# Side-chain changes in a minibinder against ribonuclease VapC

The target was VapC from Pseudomonadota, a ribonuclease of the kind found in bacterial toxin–antitoxin systems.

Target sequence: MIAFDTNLLVRVLVNDHPEQVDVVRQLIASDSIFISRTVLLETEWVLRARYKKTRDQLSVFFTALLEIDNTVVEDAEAVSHALEWYAQGADFADALHLAACGKALMHTFDRDFCKAARNAGIAPEVRVWEL

Starting binder, 85 residues: NRRRRRARRLFRRLIRRLIRQNEDPREAFLIALPEFLDYLAAFEDSEDNSEESKEEVKALARLITEFLREFLRALRRRRRRRRRQ

Computed backbone of the complex, before any changes:
């Protein structure tokens, strides 16, 4: 099993460096790939900010990564829930933080924290502090 | 419904072509994934910002995701058959 950093994961989607893309394809063909939540978080930001990928494109991309047989995503069940909330409009960092809580009740000062997903009934309740 | 059927036919044709051109079905899938996302981006660029248009883009994204899952399951079945032979 090997792990991908952000730049290798970016080359799965972005074909702007042929030699790097060839390395990534060879590694995926020959080994199992581990992807951490922090790499996912950075990858979302890089692809959105630098490569102008949309939320819908990134939702499809990350969901497809979870489906590939030889990829192992850290806490994949929680990440899958976070991706559902992200598709509803949640900030990706907020969605990952909320998905990681398990039984813990999330507290926030942000009334908009994963709001669309919470209103749709697919995300856990949170405690919003309005001051 | 008609848009989903049309998109599904297009994606199947693209995948079949890539499988014919590549020995490894996983590599065919990884080449196809950016193509599907480029299709979604082109559709999104051709739409306005109305709530109806946003819902249509999301519906297409869900369709692509469902197709990719079905395709990956089919590839697993083909790999098992080859391995036994």
């Amino acid at each position: 099993m090997i792990a991908f950093d952000t730049n290798l994961l970016v080359r799965v989607l972005v074909n702007d460096h042929p030699e790097q893309v060839d390395v990534v394809r060879q590694l995926i063909a020959s080994d199992s790939i581990f992807i951490s939540r922090t790499v996912l978080l950075e990858t979302e930001w890089v692809l959105r900010a630098r490569y102008k990928k949309t939320r819908d494109q990134l939702s499809v991309f990350f969901t497809a990564l979870l489906e590939i047989d030889n990829t192992v995503v850290e806490d994949a069940e929680a990440v899958s829930h976070a991706l559902e909330w992200y598709a509803q409009g949640a900030d990706f960092a907020d969605a990952l933080h909320l998905a990681a809580c398990g039984k813990a009740l999330m507290h926030t000062f942000d009334r908009d924290f994963c709001k669309a997903a919470r209103n749709a009934g697919i995300a856990p309740e949170v405690r919003v502090w309005e001051l | 419904n008609r848009r989903r059927r049309r998109a599904r036919r297009l994606f199947r044709r693209l995948i079949r072509r890539l499988i014919r051109q590549n020995e490894d079905p996983r590599e065919a899938f990884l080449i196809a994934l950016p193509e599907f996302l480029d299709y979604l981006a082109a559709f999104e660029d051709s739409e306005d910002n109305s709530e109806e248009s946003k819902e249509e883009v999301k519906a297409l994204a869900r369709l692509i995701t469902e197709f990719l899952r079905e395709f990956l399951r089919a590839l697993r079945r083909r790999r098992r058959r080859r391995r036994r032979q």

The site was mostly helical. It combined nonpolar target residues (Leu13, Ile28, Val60, Phe61, Ala64, Ile68) with acidic ones (Asp56, Glu67, Asp69), and the binder met it with its second and third helices. Every structure and binding effect described here was predicted by computation, not measured.

## 1. E44Q

In the binder's second helix, Glu44 hydrogen-bonded to and packed against target Thr54, close to the like charge of target Asp56. The calculation favored E44Q, making this mutant the best design so far. Gln44 kept the Thr54 contacts and added a hydrogen bond to Asp56. The neutral amide probably relieved repulsion while offering the acid a donor.

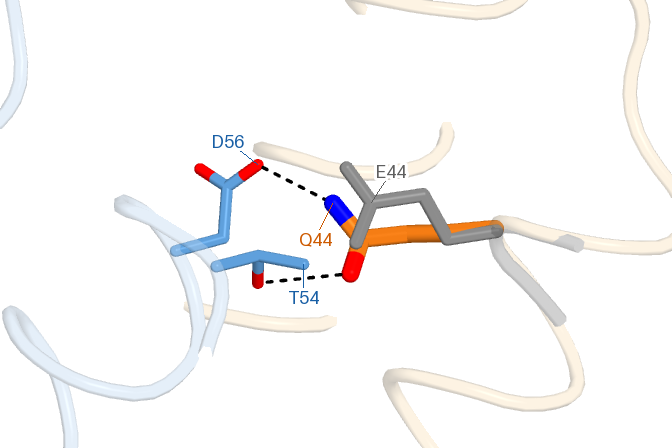
E44Q beside target Thr54 and Asp56, with the old side chain gray, the new one orange and target residues blue. Throughout, dashed lines are the polar contacts of just the one model drawn; the text counts only contacts that most of the models share.

## 2. V57S

Val57, in the binder's third helix, rested against target Asp56. The V57S mutant ranked far worse and was dropped. It had no reliable pose, so the cause was unclear, though this design may have depended on valine's packing.

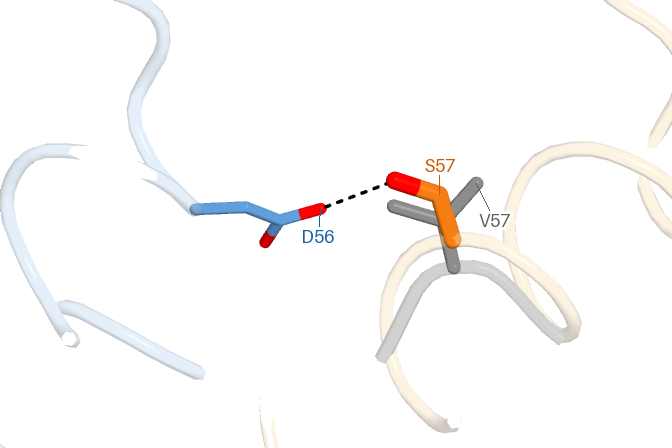
V57S with target Asp56.

## 3. A61V, L72R

Both changes lay in the third helix, where binder Ala61 grazed target Val60 and binder Leu72 packed against target Glu67. The calculation disfavored the pair, and neither was kept. No dependable placement emerged to show whether added bulk, added charge or something else was responsible.

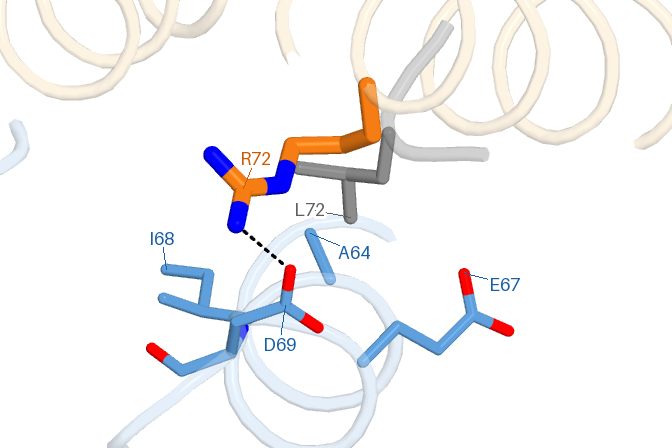
L72R with target Ala64, Glu67, Ile68 and Asp69.

## 4. P34Q, K58H

Binder Pro34 lay against target Leu13 from the second helix, while Lys58 in the third brushed target Asp56 and Ala87. With both changes the modelled interaction became much stronger, and the mutant became the best design so far.

Binder Gln34 hydrogen-bonded to the target's Leu13 backbone, and His58 to target Asp56. Binder Gln44 traded Asp56 for target Gln57, and binder Arg76 gained a salt bridge to target Asp69. The new hydrogen bonds may have helped, as may removing a proline from a helix, but the changes could not be credited separately.

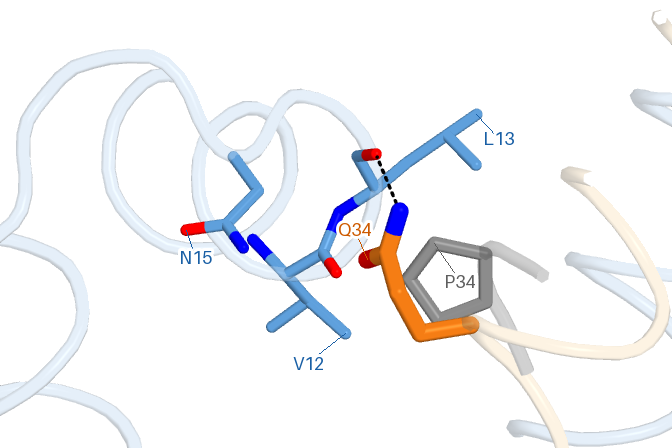
P34Q with target Val12, Leu13 and Asn15.

## 5. R26T, I31N, L37F, L72K

Binder Arg26 packed on target Ile28, Ala29 and Asn70 and hydrogen-bonded to the Ala29 backbone. Binder Ile31 skimmed target Arg25, Leu37 lay against target Leu13, Gln57, Val60 and Phe61, and Leu72 against target Glu67. The mutant ranked about the same and was not adopted.

Thr26 hydrogen-bonded to target Asn70, Asn31 to target Arg25, and Lys72 formed a salt bridge with target Glu67. However, Phe37 no longer packed on target Val60 or Phe61, and binder Arg76 lost its bond to the Glu67 backbone. Gains and losses may have cancelled.

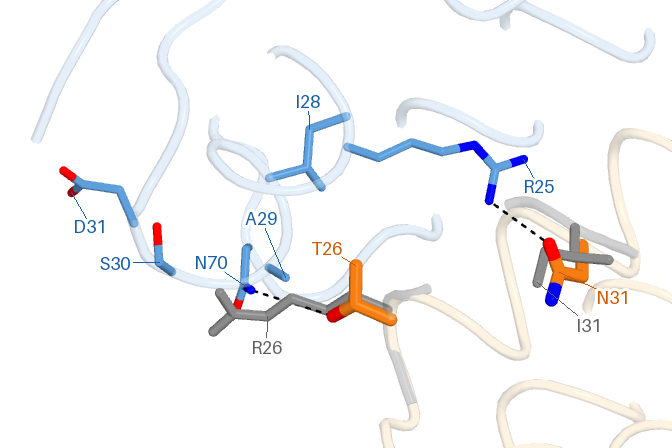
R26T and I31N with target Arg25, Ile28, Ala29 and Asn70.

## 6. I31E, I64F

Binder Ile31 and Ile64 made only glancing contact with target Arg25 and Val60, respectively. The mutant was strongly disfavored by the calculation and set aside. Glu31 formed no salt bridge with Arg25, and Phe64 found no lasting partner. Binder Leu37 also lost target Phe61, and binder Arg76 its salt bridge to target Asp69, suggesting that the pair disturbed how the helices sat.

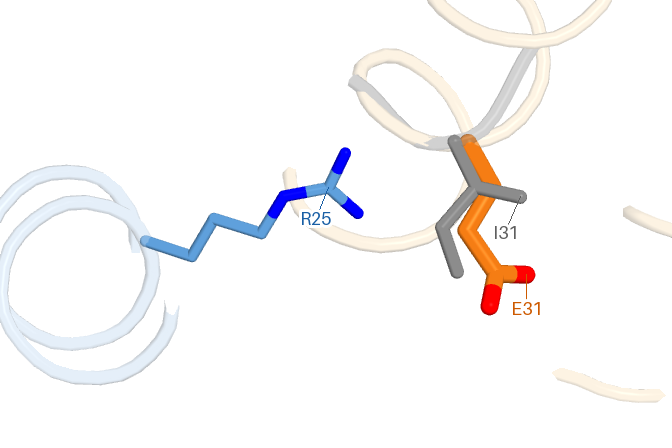
I31E with target Arg25.

## 7. D24F, R26Y

Asp24, in a binder loop, just reached target Ala29. Binder Arg26 bonded to that residue's backbone and packed on target Ile28, Ala29 and Asn70. The modelled interaction weakened, so neither change was retained. Phe24 made no steady contact, while Tyr26 left Ala29, added packing on target Ile68 and hydrogen-bonded to target Asp69. These contacts did not clearly explain the decline, though an unpartnered phenylalanine probably offered little.

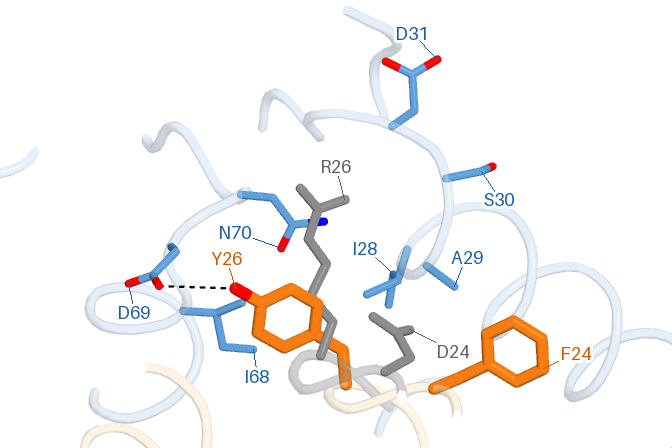
R26Y and D24F with target Ile28, Ala29, Ile68, Asp69 and Asn70.

## 8. L33F, L40Y, R69K, R76E

Binder Leu33 packed on target Phe61 and Ala64, and Leu40 on target Asp56 and Gln57. Binder Arg69 and Arg76 formed salt bridges with target Glu67 and Asp69, respectively. This mutant ranked much worse and was discarded. Its pose was uncertain. Putting glutamate where arginine had faced an acid plausibly caused repulsion, but the aromatic rings could also have crowded the interface.

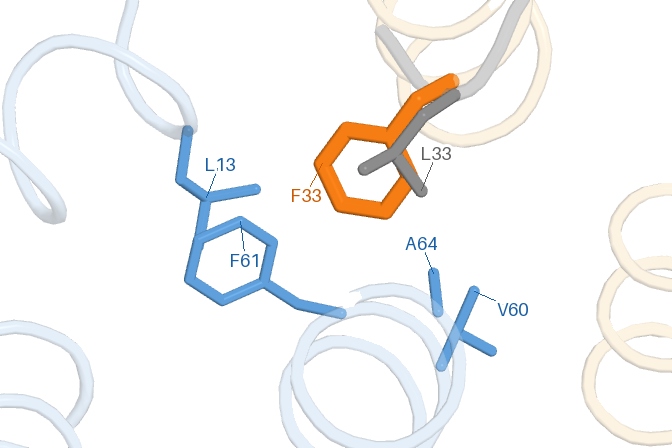
L33F with target Leu13, Val60, Phe61 and Ala64.

## 9. Q34A, L40F, V57L, R79Q

Binder Gln34 bonded to the target's Leu13 backbone, and Arg79 paired with target Asp69. Binder Leu40 and Val57 both packed on target Asp56, with Leu40 also meeting target Gln57. The calculation disfavored the changes, leaving the best design so far in place.

Ala34 and Gln79 gave up the hydrogen bond and salt bridge. Phe40 kept leucine's partners, Leu57 only grazed Asp56, and binder Gln44 lost target Thr54 and Gln57. The loss of polar contacts along both helices was a likely cause.

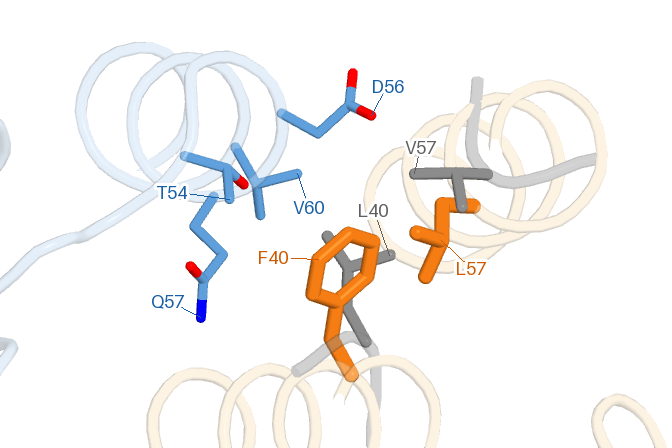
L40F and V57L with target Thr54, Asp56, Gln57 and Val60.

## 10. H58N, L68H

In the binder's third helix, His58 hydrogen-bonded to target Asp56 and Leu68 lightly touched target Val60 and Ala64. The modelled interaction became far weaker, and the mutant was dropped. With no trustworthy pose, the reason remained open: asparagine may have served Asp56 poorly, or a polar ring may not have suited the nonpolar surroundings of binder position 68.

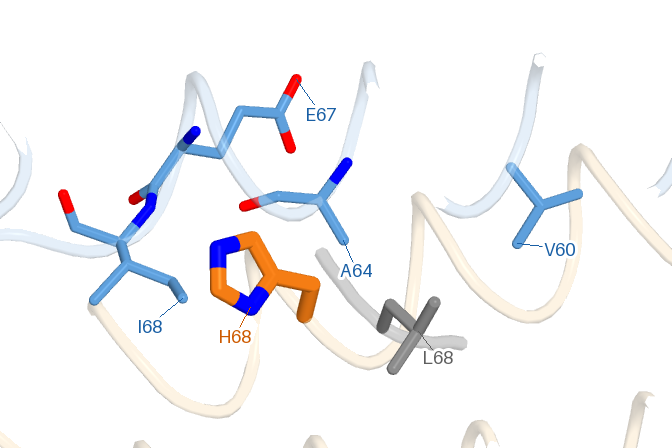
L68H, laid onto the earlier design's pose, with target Val60, Ala64, Glu67 and Ile68.

## 11. I31S, A32G

In the second helix, binder Ile31 brushed target Arg25, and Ala32 had no regular target contact. The mutant ranked better and took over as the best design so far. Ser31 hydrogen-bonded to Arg25, and binder Glu27 gained a salt bridge to the same arginine, while Gly32 stayed clear of the target. The smaller side chains may have let Arg25 settle against these polar partners.

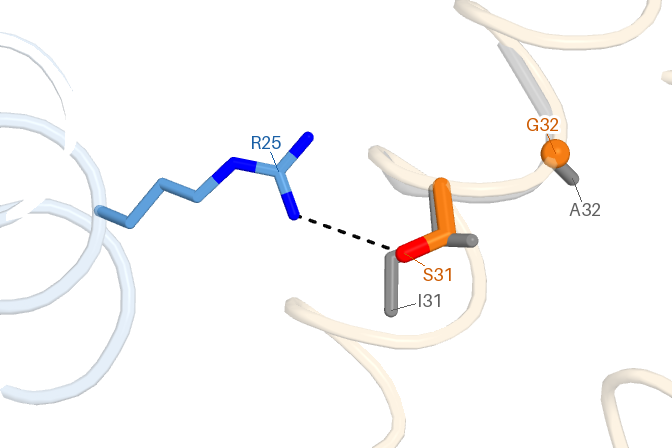
I31S and A32G with target Arg25.

## 12. E47V, L72R

Glu47 sat in a binder loop without a steady partner, and binder Leu72 packed on target Glu67. The modelled interaction was essentially unchanged, and the mutant was not carried forward. Val47 stayed off the target. Arg72 formed salt bridges with target Glu67 and Asp69 and bonded to the Glu67 backbone, which binder Arg76 released. As with lysine earlier, the new base seemed partly to take over its neighbor's role.

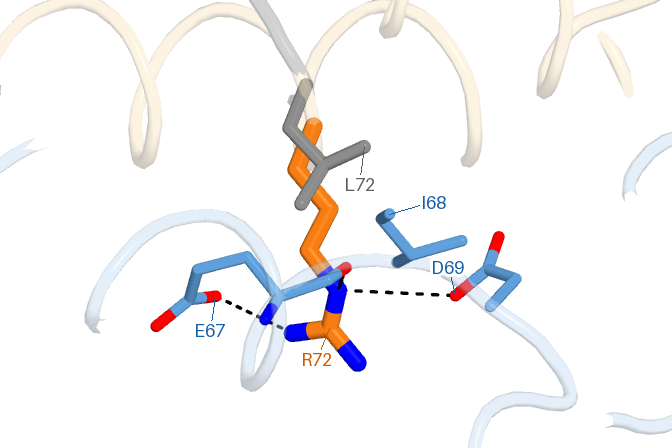
L72R with target Glu67, Ile68 and Asp69.

## 13. E55R, L72R

Glu55, in the binder's third helix, had no consistent target contact, whereas Leu72 lay against target Glu67. The calculation strongly disfavored this mutant, which was not kept. No convincing pose was found. Since L72R had been tolerated alongside E47V, suspicion fell on the charge reversal at binder position 55 or on the combination.

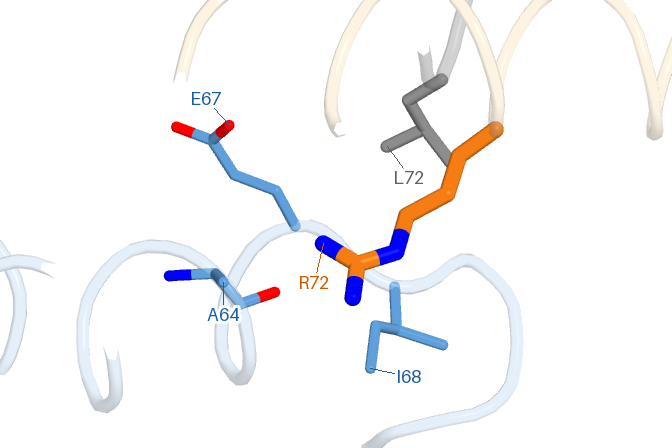
L72R, laid onto the earlier design's pose, with target Ala64, Glu67 and Ile68.

## 14. D24M, L37F, T65E, R69T

Binder Asp24 grazed target Ala29, and Thr65 grazed target Val60 and Thr63. Binder Leu37 packed on target Leu13, Gln57, Val60 and Phe61, while Arg69 paired with target Glu67. The mutant ranked far worse and was abandoned. It could not be placed with confidence, but removing a base and adding an acid near Glu67 may have made the charges a poor match.

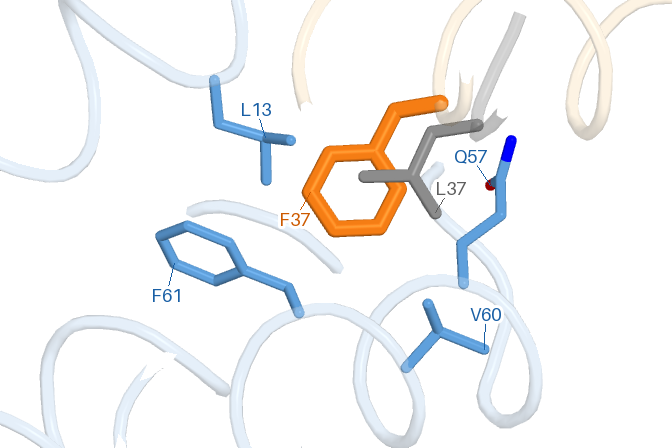
L37F with target Leu13, Gln57, Val60 and Phe61.

## 15. S31A, N49D, T65I, R77E

Binder Ser31 hydrogen-bonded to target Arg25, and Thr65 lightly touched target Val60 and Thr63. Binder Asn49 (loop) and Arg77 (third helix) had no steady target contacts. The ranking held about level, so the best design so far stood.

Ile65 packed on Val60 and Thr63, and binder Ile64 joined it on Val60. Ala31 and binder Glu27 both lost Arg25, while Asp49 and Glu77 stayed off the target. Better packing may have offset the polar losses.

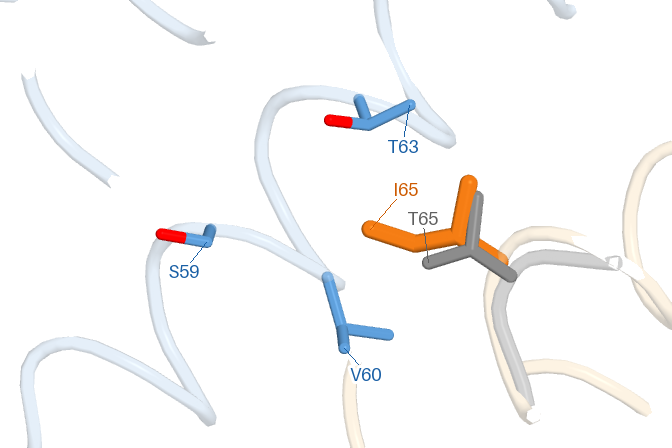
T65I with target Ser59, Val60 and Thr63.

## 16. R26Q, E47V, V57S, T65I

Binder Arg26 bonded to the backbone of target Ile28 and Ala29, and Glu47 lacked a target partner. Binder Val57 packed on target Asp56, and Thr65 skimmed target Val60 and Thr63. The calculation favored this mutant, and it became the best design so far.

Gln26 packed on target Ile28 and Asn70, Val47 remained unengaged, and binder Ser31 lost its bond to target Arg25. Ser57 hydrogen-bonded to Asp56, as did the backbone of binder His58. Ile65 packed on Val60 and Thr63, with binder Ile64 again reaching Val60. V57S alone had ranked far worse in an earlier design, so its effect apparently depended on its surroundings, perhaps His58 or the fuller packing.

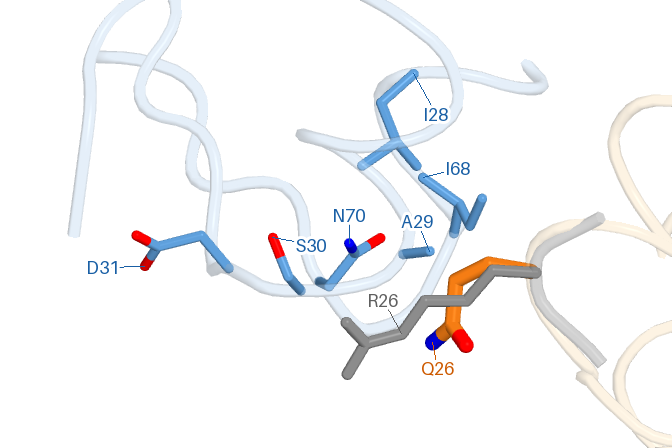
R26Q with target Ile28, Ala29, Ile68 and Asn70.

## 17. E27D, R77E

Binder Glu27 formed a salt bridge with target Arg25, and Arg77 had no lasting target contact. The modelled interaction weakened sharply, and neither change was kept. Asp27 retained the salt bridge and Glu77 stayed off the target, but the pose shifted, and binder Gln26 lost target Ile28 and Asn70. R77E had appeared in a level-ranking mutant, so the shorter acid may have pulled the binder out of position, though it was never tested alone.

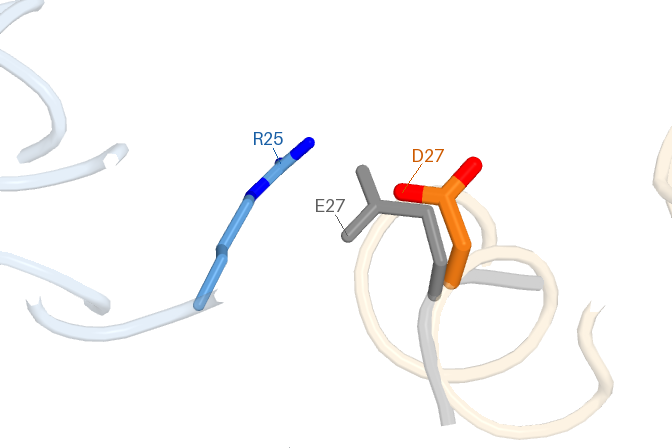
E27D with target Arg25.

## The resulting design

Mutant 16 was the best overall. It ranked far better than the start, had a confidently predicted interface, and carried R26Q, I31S, A32G, P34Q, E44Q, E47V, V57S, K58H and T65I.

Final sequence: NRRRRRARRLFRRLIRRLIRQNEDPQEAFLSGLQEFLDYLAAFQDSVDNSEESKEESHALARLIIEFLREFLRALRRRRRRRRRQ

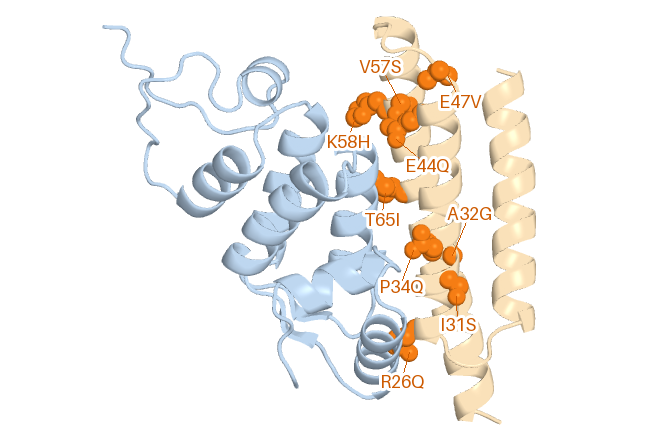
The final complex, with the target pale blue, the binder pale orange and side chains that differ from the start as orange spheres.

## What the predictions favor on VapC

The predictions favored a nonpolar center, with binder Phe29, Leu30, Leu33, Leu37, Ile64 and Ile65 covering target Ile28, Val60, Phe61, Ala64 and Ile68. Around target Thr54, Asp56 and Gln57, they favored hydrogen-bond donors: binder Gln44, His58 and, in the right setting, Ser57, beside the packing of Leu40. Binder Arg69, Arg76 and Arg79 matched the acids at target Glu67 and Asp69, and binder Glu27 paired with target Arg25. Binder Gln34 and Ser31 arrived in favored mutants, although their hydrogen bonds did not persist in the final model.

The clearest thing to avoid was an acid at binder position 44, next to target Asp56. Mutants that replaced the interface arginines of the third helix, shortened Glu27 or introduced aromatic rings in the center never ranked better, and an extra base at binder position 72 brought no predicted gain. Those changes all came in combinations, so each warning is tentative.